Editing a nanobody against a Polynucleobacter cupin

The target is a cupin from Polynucleobacter: MKQDLFLKTLKESGYPEPVEVQQPANGHLDQHTHPFVVQALVLEGYIEIIIANTSQKYQVGDVFHLGFEQLHSERYGPQGVKYLASRKQLND

The starting nanobody, numbered sequentially along its chain: QVQLQESGGGLVQAGGSLRLSCVASGRWVDIHRMVWFRQAPGKERKFVAAISKDGDTYAESVKGRFTISRDNAKNTVHLQMNSLKPEDTAVYYCHSTDKRRGKSYWGKGTQVTVSS

Computed backbone of the complex, before any changes:
Amino acid sequence: MKQDLFLKTLKESGYPEPVEVQQPANGHLDQHTHPFVVQALVLEGYIEIIIANTSQKYQVGDVFHLGFEQLHSERYGPQGVKYLASRKQLND
Amino acid sequence: QVQLQESGGGLVQAGGSLRLSCVASGRWVDIHRMVWFRQAPGKERKFVAAISKDGDTYAESVKGRFTISRDNAKNTVHLQMNSLKPEDTAVYYCHSTDKRRGKSYWGKGTQVTVSS
Repeated sequence: MKQDLFLKTLKESGYPEPVEVQQPANGHLDQHTHPFVVQALVLEGYIEIIIANTSQKYQVGDVFHLGFEQLHSERYGPQGVKYLASRKQLND
Repeated sequence: QVQLQESGGGLVQAGGSLRLSCVASGRWVDIHRMVWFRQAPGKERKFVAAISKDGDTYAESVKGRFTISRDNAKNTVHLQMNSLKPEDTAVYYCHSTDKRRGKSYWGKGTQVTVSS
């Protein structure tokens, strides 16, 4: 997905302005959750998202989604990953 | 190294209450975000409730029935479970993360069984 289309999709879906996130080469985060829903566009490198028994790899131009408090872990490629992440709060 | 220890599980009839505790111990205990999960037989671990400096969150299925709280002086987090239902039957796990190292810690779990 191109970045301008991603940004348009975020606005139309009521998602806030995204922020740029960078993660280190060959890095990882063990299983965790966060109190927001995520829509993210990969700009550089790749990220592997593991949910339960399923691993999915997201490369440049791919969009990934994480649900509210969804348990997942993350692994990054040999050049790390850079992505645009929109984080939508559901309740205050 | 962080260690998490749950207690307070047991057998209770539907409509009853239980209070779970999770005690965190270790050299660099930082209770920034503590999370309760539960796992029914043959299912994935599912989010129940979390507490952090930024507030608390609940799974929709437990809102209004469960309350998470913490006692920082004792490095302890509690889960007050009211109006229990048979579908609340599960092993309840306490969880925390060390974001700096990308590591997470799990307790061994405490069984909660709700009979109809």

All structures and effects of edits described here are computed predictions, not measurements.

The first mutant changes three CDR3 residues of the starting design, our initial reference: Gly102 to Ala, Lys103 to Asp and Ser104 to Tyr. It is predicted to bind far worse. Gly102 and Ser104 hydrogen-bond to target Asp30 in the reference, whereas the mutant has no reliable placement. A bulky ring and a negative charge may both be unwelcome beside that aspartate.

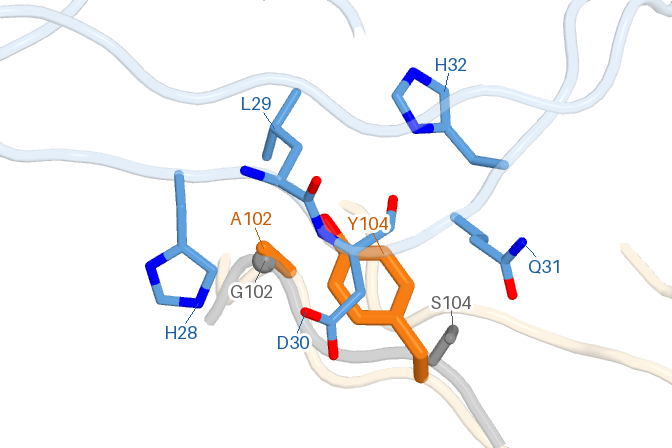
Ser104 to Tyr and Gly102 to Ala, overlaid on the reference pose near target Asp30, with old side chains gray, new ones orange and target residues blue. Only one of the repeated predictions is pictured each time, with dashes for its possible hydrogen bonds; only those that persist from model to model count as bonds in the text.

In CDR2, Ser52 to Arg, Lys53 to Gly and Gly55 to Arg give a mutant that ranks better and becomes the reference. None of the old residues made steady contact. Arg52 now forms a salt bridge with target Glu69 and hydrogen-bonds to Thr33, taking over both roles from binder Arg33, and lies against target His34 and Pro35. Arg55 reaches target Pro35 and Gln89. The long arginines plausibly explain the gain by bridging a gap the small residues could not.

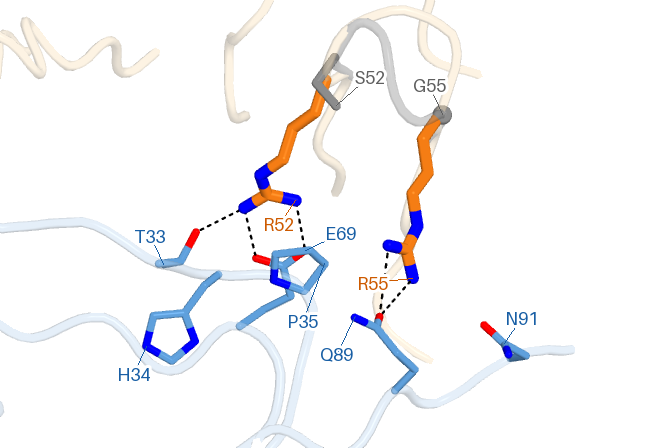
Ser52 to Arg and Gly55 to Arg, with target Thr33, Pro35, Glu69 and Gln89.

Next come Arg55 to Ile, His95 to Thr, Thr97 to Ser and Ser104 to Tyr, together computed to be very unfavorable. The model cannot place this mutant with confidence. His95 and Ser104 both hydrogen-bonded to the backbone of target Gln31, which a short threonine and an oversized tyrosine may fail to do.

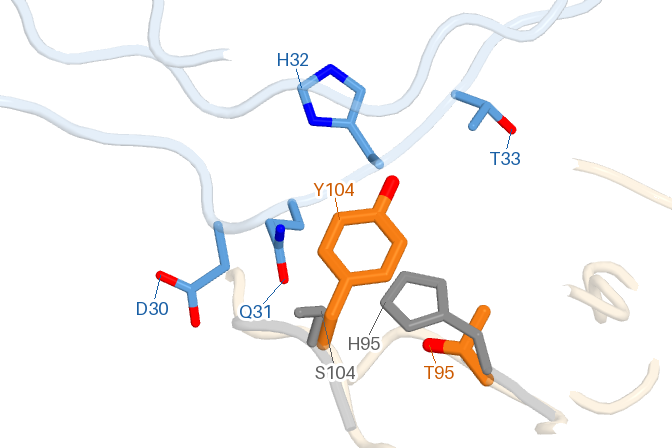
Ser104 to Tyr and His95 to Thr, overlaid on the reference pose near target Asp30 and Gln31.

With Tyr58 to Met, Arg101 to Ser and Lys103 to Arg, the nanobody is expected to be a much weaker binder, and its pose is uncertain. The old residues at most brushed the target, so contacts do not explain this loss.

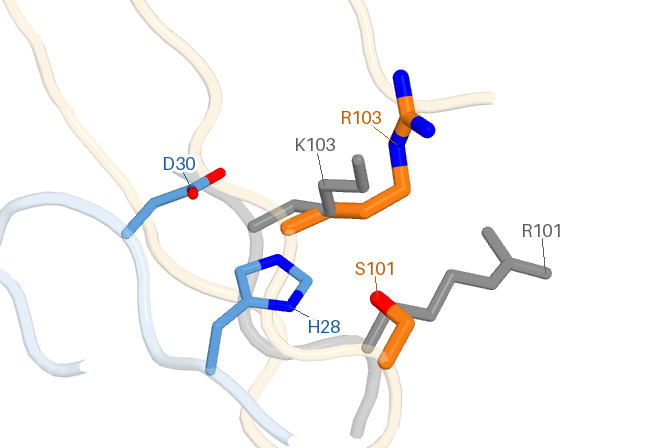
Lys103 to Arg and Arg101 to Ser, with target His28 and Asp30.

Thr57 to Ser, Arg100 to Trp and Gly102 to Thr are jointly predicted to be helpful, and all are carried forward. Ser57 keeps the hydrogen bond to target Glu69 but gives up packing on Phe68, while Trp100 only grazes target Leu29. The backbone bond at position 102 moves from target Asp30 to His28, and binder Arg101 now pairs its backbone with Asp30 and rests on target His32. CDR3 may simply fit this loop better.

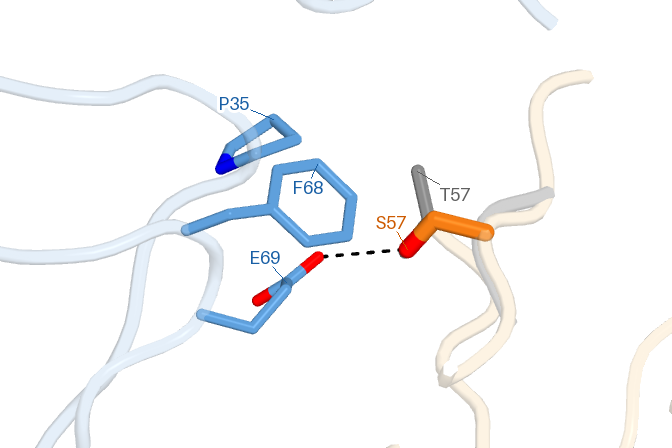
Thr57 to Ser, with target Pro35, Phe68 and Glu69.

A mutant with Tyr58 to Pro, His95 to Phe, Thr102 to Gly and Ser104 to Asn ranks far worse. No dependable pose emerges. Phenylalanine cannot make the hydrogen bond that His95 made to target Gln31, and asparagine may not fit where Ser104 nestled against Asp30 and Gln31.

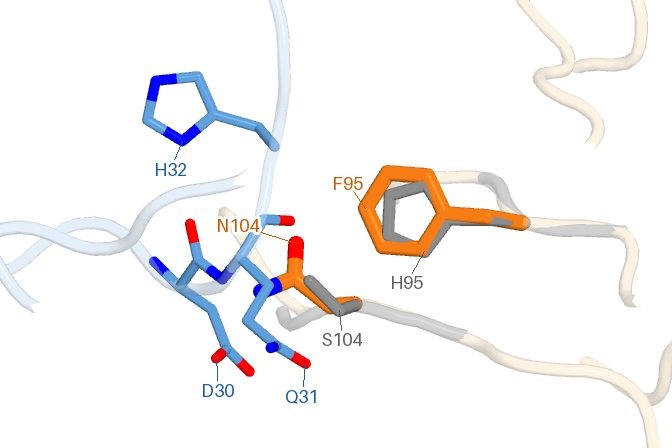
Ser104 to Asn and His95 to Phe, overlaid on the reference pose near target Asp30 and Gln31.

Changing Ser57 to Arg, Thr97 to Ser and Ser104 to Asp is predicted to be very harmful. The binding mode becomes unclear. Ser57 and Ser104 hydrogen-bonded to target Glu69 and Asp30, respectively, and an aspartate facing Asp30 could be repelled.

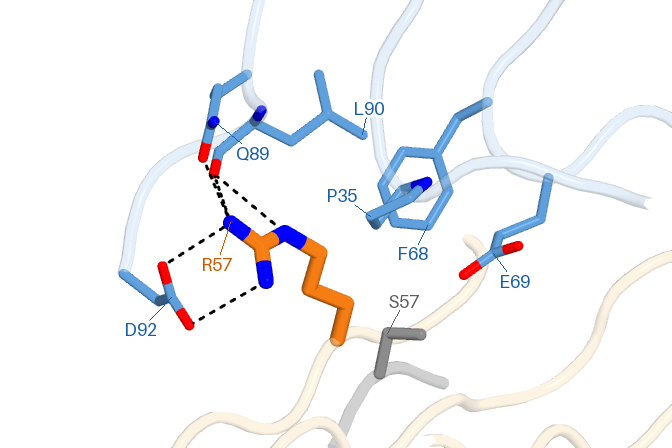
Ser57 to Arg, with target Pro35, Phe68 and Glu69.

The next edits are Arg52 to Phe, Arg101 to Glu, Thr102 to Ala and Lys103 to Arg. Predicted binding is much worse, with no trustworthy pose. Phenylalanine cannot replace the salt bridge from Arg52 to target Glu69, and Glu101 would reverse the charge of a residue paired with target Asp30.

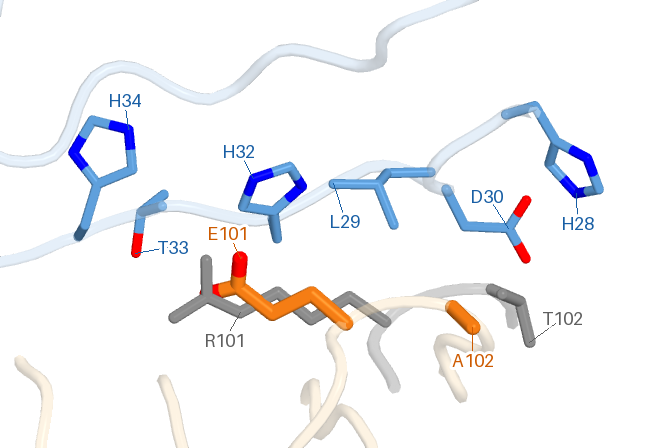
Arg101 to Glu and Thr102 to Ala, with target His28, Asp30 and His32.

Binder His32 to Thr, Ser57 to Tyr, Arg101 to Gly and Thr102 to Arg together rank far worse. Position 32, in CDR1, makes no steady contact either way. Tyr57 trades the hydrogen bond to target Glu69 for packing on Pro35 and Phe68. Gly101 and Arg102 merely skim the target, losing the backbone bonds to Asp30 and His28, which is the likelier source of damage.

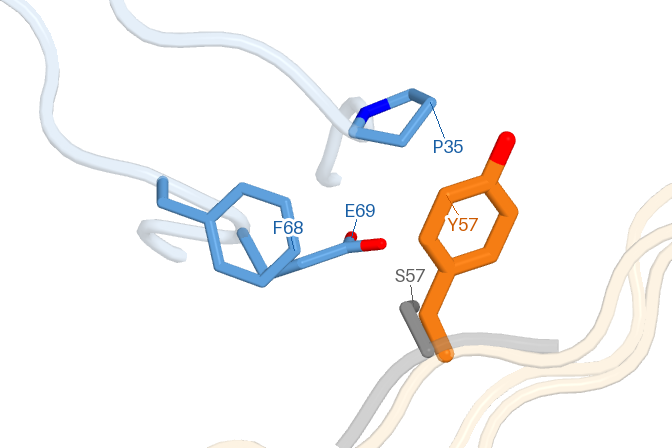
Ser57 to Tyr, with target Pro35, Phe68 and Glu69.

Combining Tyr58 to Glu, Thr97 to Glu, Arg101 to Gly and Ser104 to Asn is computed to be strongly unfavorable. This mutant is not confidently docked. Glycine removes the side chain that lay on target His32, and the added acids may suit a site containing Asp30 and Glu69 poorly.

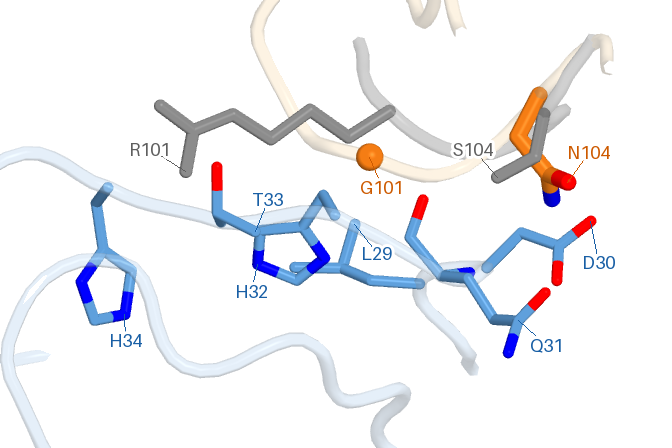
Ser104 to Asn and Arg101 to Gly, overlaid on the reference pose near target Asp30, Gln31 and His32.

Ile31 to Leu, Arg101 to Gly and Ser104 to Gln yield what is expected to be a far weaker binder, again without a settled pose. Binder Ile31 had no steady contact, so suspicion falls on the two CDR3 residues that held target Asp30.

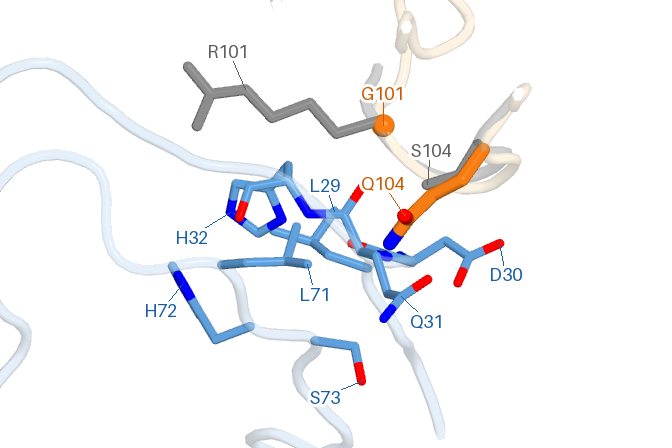
Ser104 to Gln and Arg101 to Gly, overlaid on the reference pose near target Asp30, Gln31 and His32.

The mutant with binder His32 to Thr, Arg33 to His, Ser57 to Tyr and Trp100 to Ser is predicted to bind better and becomes the reference. Positions 32 and 33 make no steady contact, and Ser100 grazes target Leu29 as tryptophan did. Tyr57 again swaps the bond to target Glu69 for Pro35 and Phe68, nonpolar partners that suit an aromatic ring. That packing may drive the gain, though it is not isolated. Since Thr32 and Tyr57 appeared earlier alongside Gly101 and Arg102, the CDR3 edits probably caused that earlier loss.

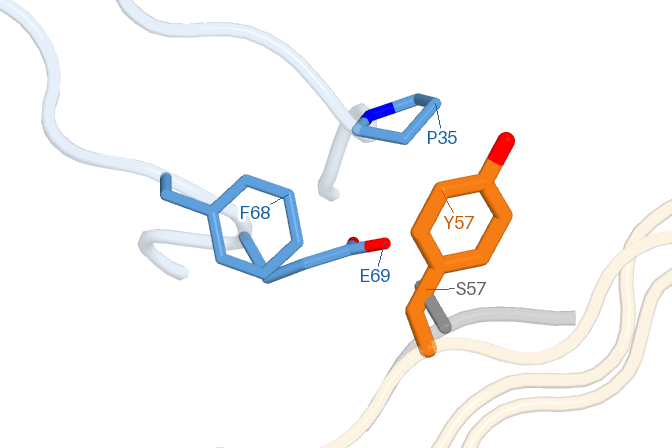
Ser57 to Tyr, with target Pro35, Phe68 and Glu69.

Arg101 to Gly, Thr102 to Lys and Ser104 to Arg are predicted to be highly harmful as a set. The model finds no convincing pose. All three original residues hydrogen-bonded to the target loop from His28 to Gln31, and positive charge near Asp30 apparently cannot make up for disturbing that fit.

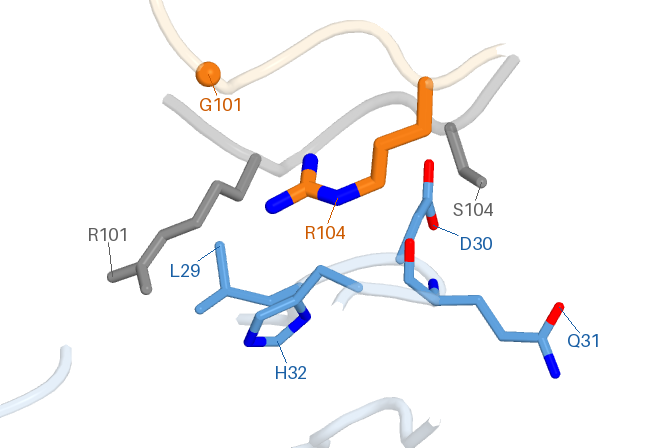
Ser104 to Arg and Arg101 to Gly, with target Leu29, Asp30, Gln31 and His32.

With Val29 to Asp, Asp56 to Thr and Ser104 to Arg, the nanobody ranks much worse and cannot be placed reliably. Of these, only Ser104 steadily touched the target, suggesting that its spot beside Asp30 and Gln31 needs a small residue. Indirect effects of the other edits remain possible.

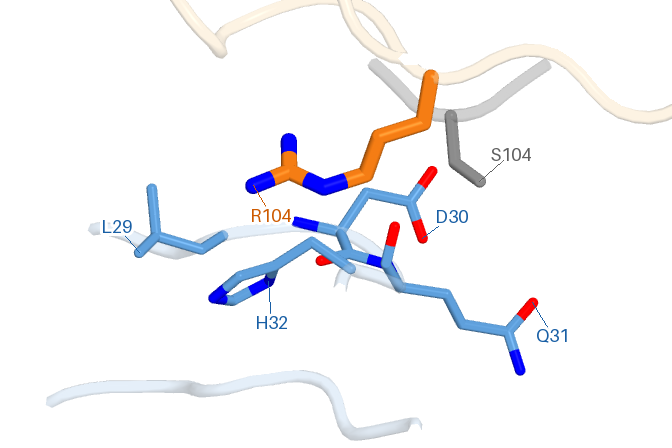
Ser104 to Arg, overlaid on the reference pose near target Asp30 and Gln31.

Another mutant carries Ile31 to Leu, Arg101 to Gly and Ser104 to Arg, and is expected to be a much weaker binder. Its pose is also unresolved. As with glutamine at 104, a long side chain may crowd target Asp30, while glycine gives up the packing on target Leu29 and His32.

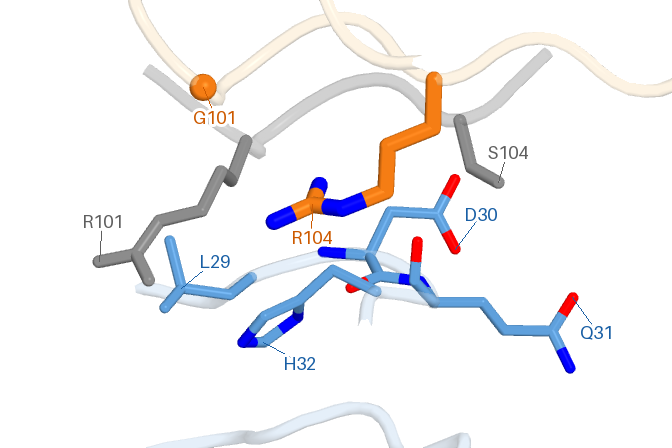
Ser104 to Arg and Arg101 to Gly, overlaid on the reference pose near target Leu29, Asp30 and His32.

Arg52 to His, Tyr57 to Asp and Arg101 to Gln are computed to be very unfavorable together. No clear pose results, even with Ser104 intact. Histidine is unlikely to preserve the salt bridge to target Glu69, and aspartate is a poor substitute for a ring against Pro35 and Phe68.

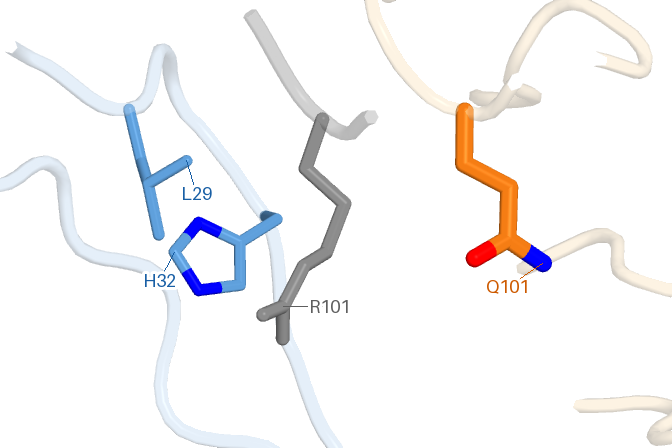
Arg101 to Gln, overlaid on the reference pose near target Leu29 and His32.

After Arg52 to Gln, Tyr57 to His, Arg101 to Gly and Ser104 to Gln, the design is predicted to bind far worse. The nanobody shifts on the target. Gln52 keeps only the packing on target Pro35, His57 lies against Phe68 and Leu90, and Gln104 moves to target His32. The hydrogen bonds from CDR3 to target His28, Asp30 and Gln31 disappear, and a new one from binder His33 to Glu69 seemingly cannot compensate.

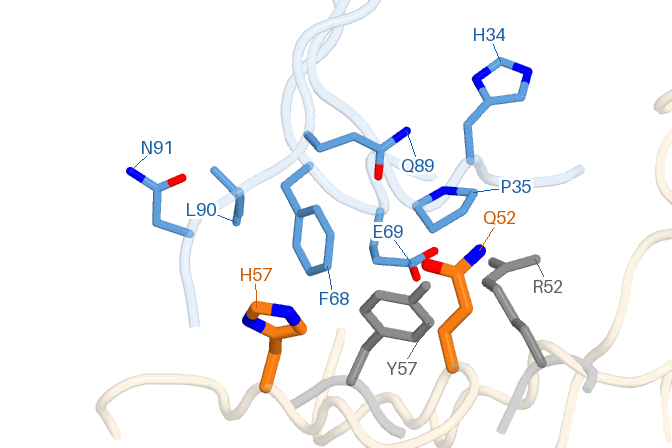
Tyr57 to His and Arg52 to Gln, with target Pro35, Phe68, Glu69 and Leu90.

A mutant with Tyr57 to Ala, Thr102 to Arg, Lys103 to Glu and Ser104 to Gln ranks far worse. Its placement is uncertain. Alanine removes the ring that covered target Pro35 and Phe68, while the CDR3 edits may upset the bonds to His28, Asp30 and Gln31.

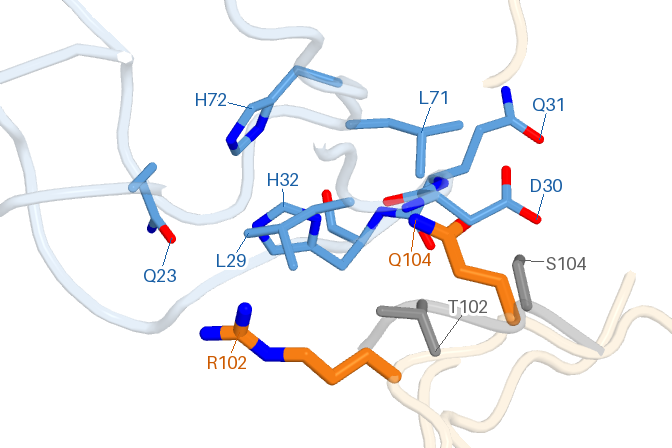
Ser104 to Gln and Thr102 to Arg, overlaid on the reference pose near target Leu29, Asp30 and Gln31.

The best design is therefore the standing reference, carrying Thr32, His33, Arg52, Gly53, Arg55, Tyr57, Ser100 and Thr102. It ranks far better than the start, although its predicted interface is only moderately confident.

Its sequence is: QVQLQESGGGLVQAGGSLRLSCVASGRWVDITHMVWFRQAPGKERKFVAAIRGDRDYYAESVKGRFTISRDNAKNTVHLQMNSLKPEDTAVYYCHSTDKSRTKSYWGKGTQVTVSS

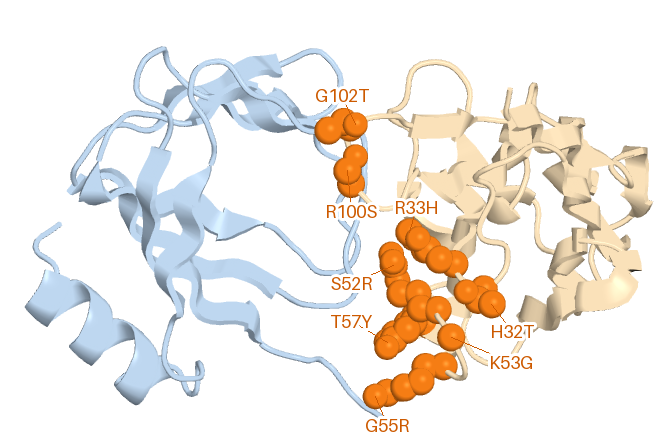
The final complex, with the target pale blue, the binder pale orange and side chains that differ from the start as orange spheres.

The predictions favor a binder that follows the target loop from His28 to His32 closely, largely through backbone hydrogen bonds. That means a polar His95, a long Arg101, Thr102 and a small Ser104. In CDR2, they favor an arginine at 52 to reach target Thr33 and Glu69, and an aromatic tyrosine at 57 against Pro35 and Phe68. Framework aromatics complete the core, with binder Phe37 and Trp106 on target Leu71 and Phe47 on Glu69.

They disfavor enlarging Ser104, replacing Arg52, His95 or Arg101, and adding acids near target Asp30 or Glu69. Every mutant changed several residues at once, so these preferences are inferences from recurring patterns.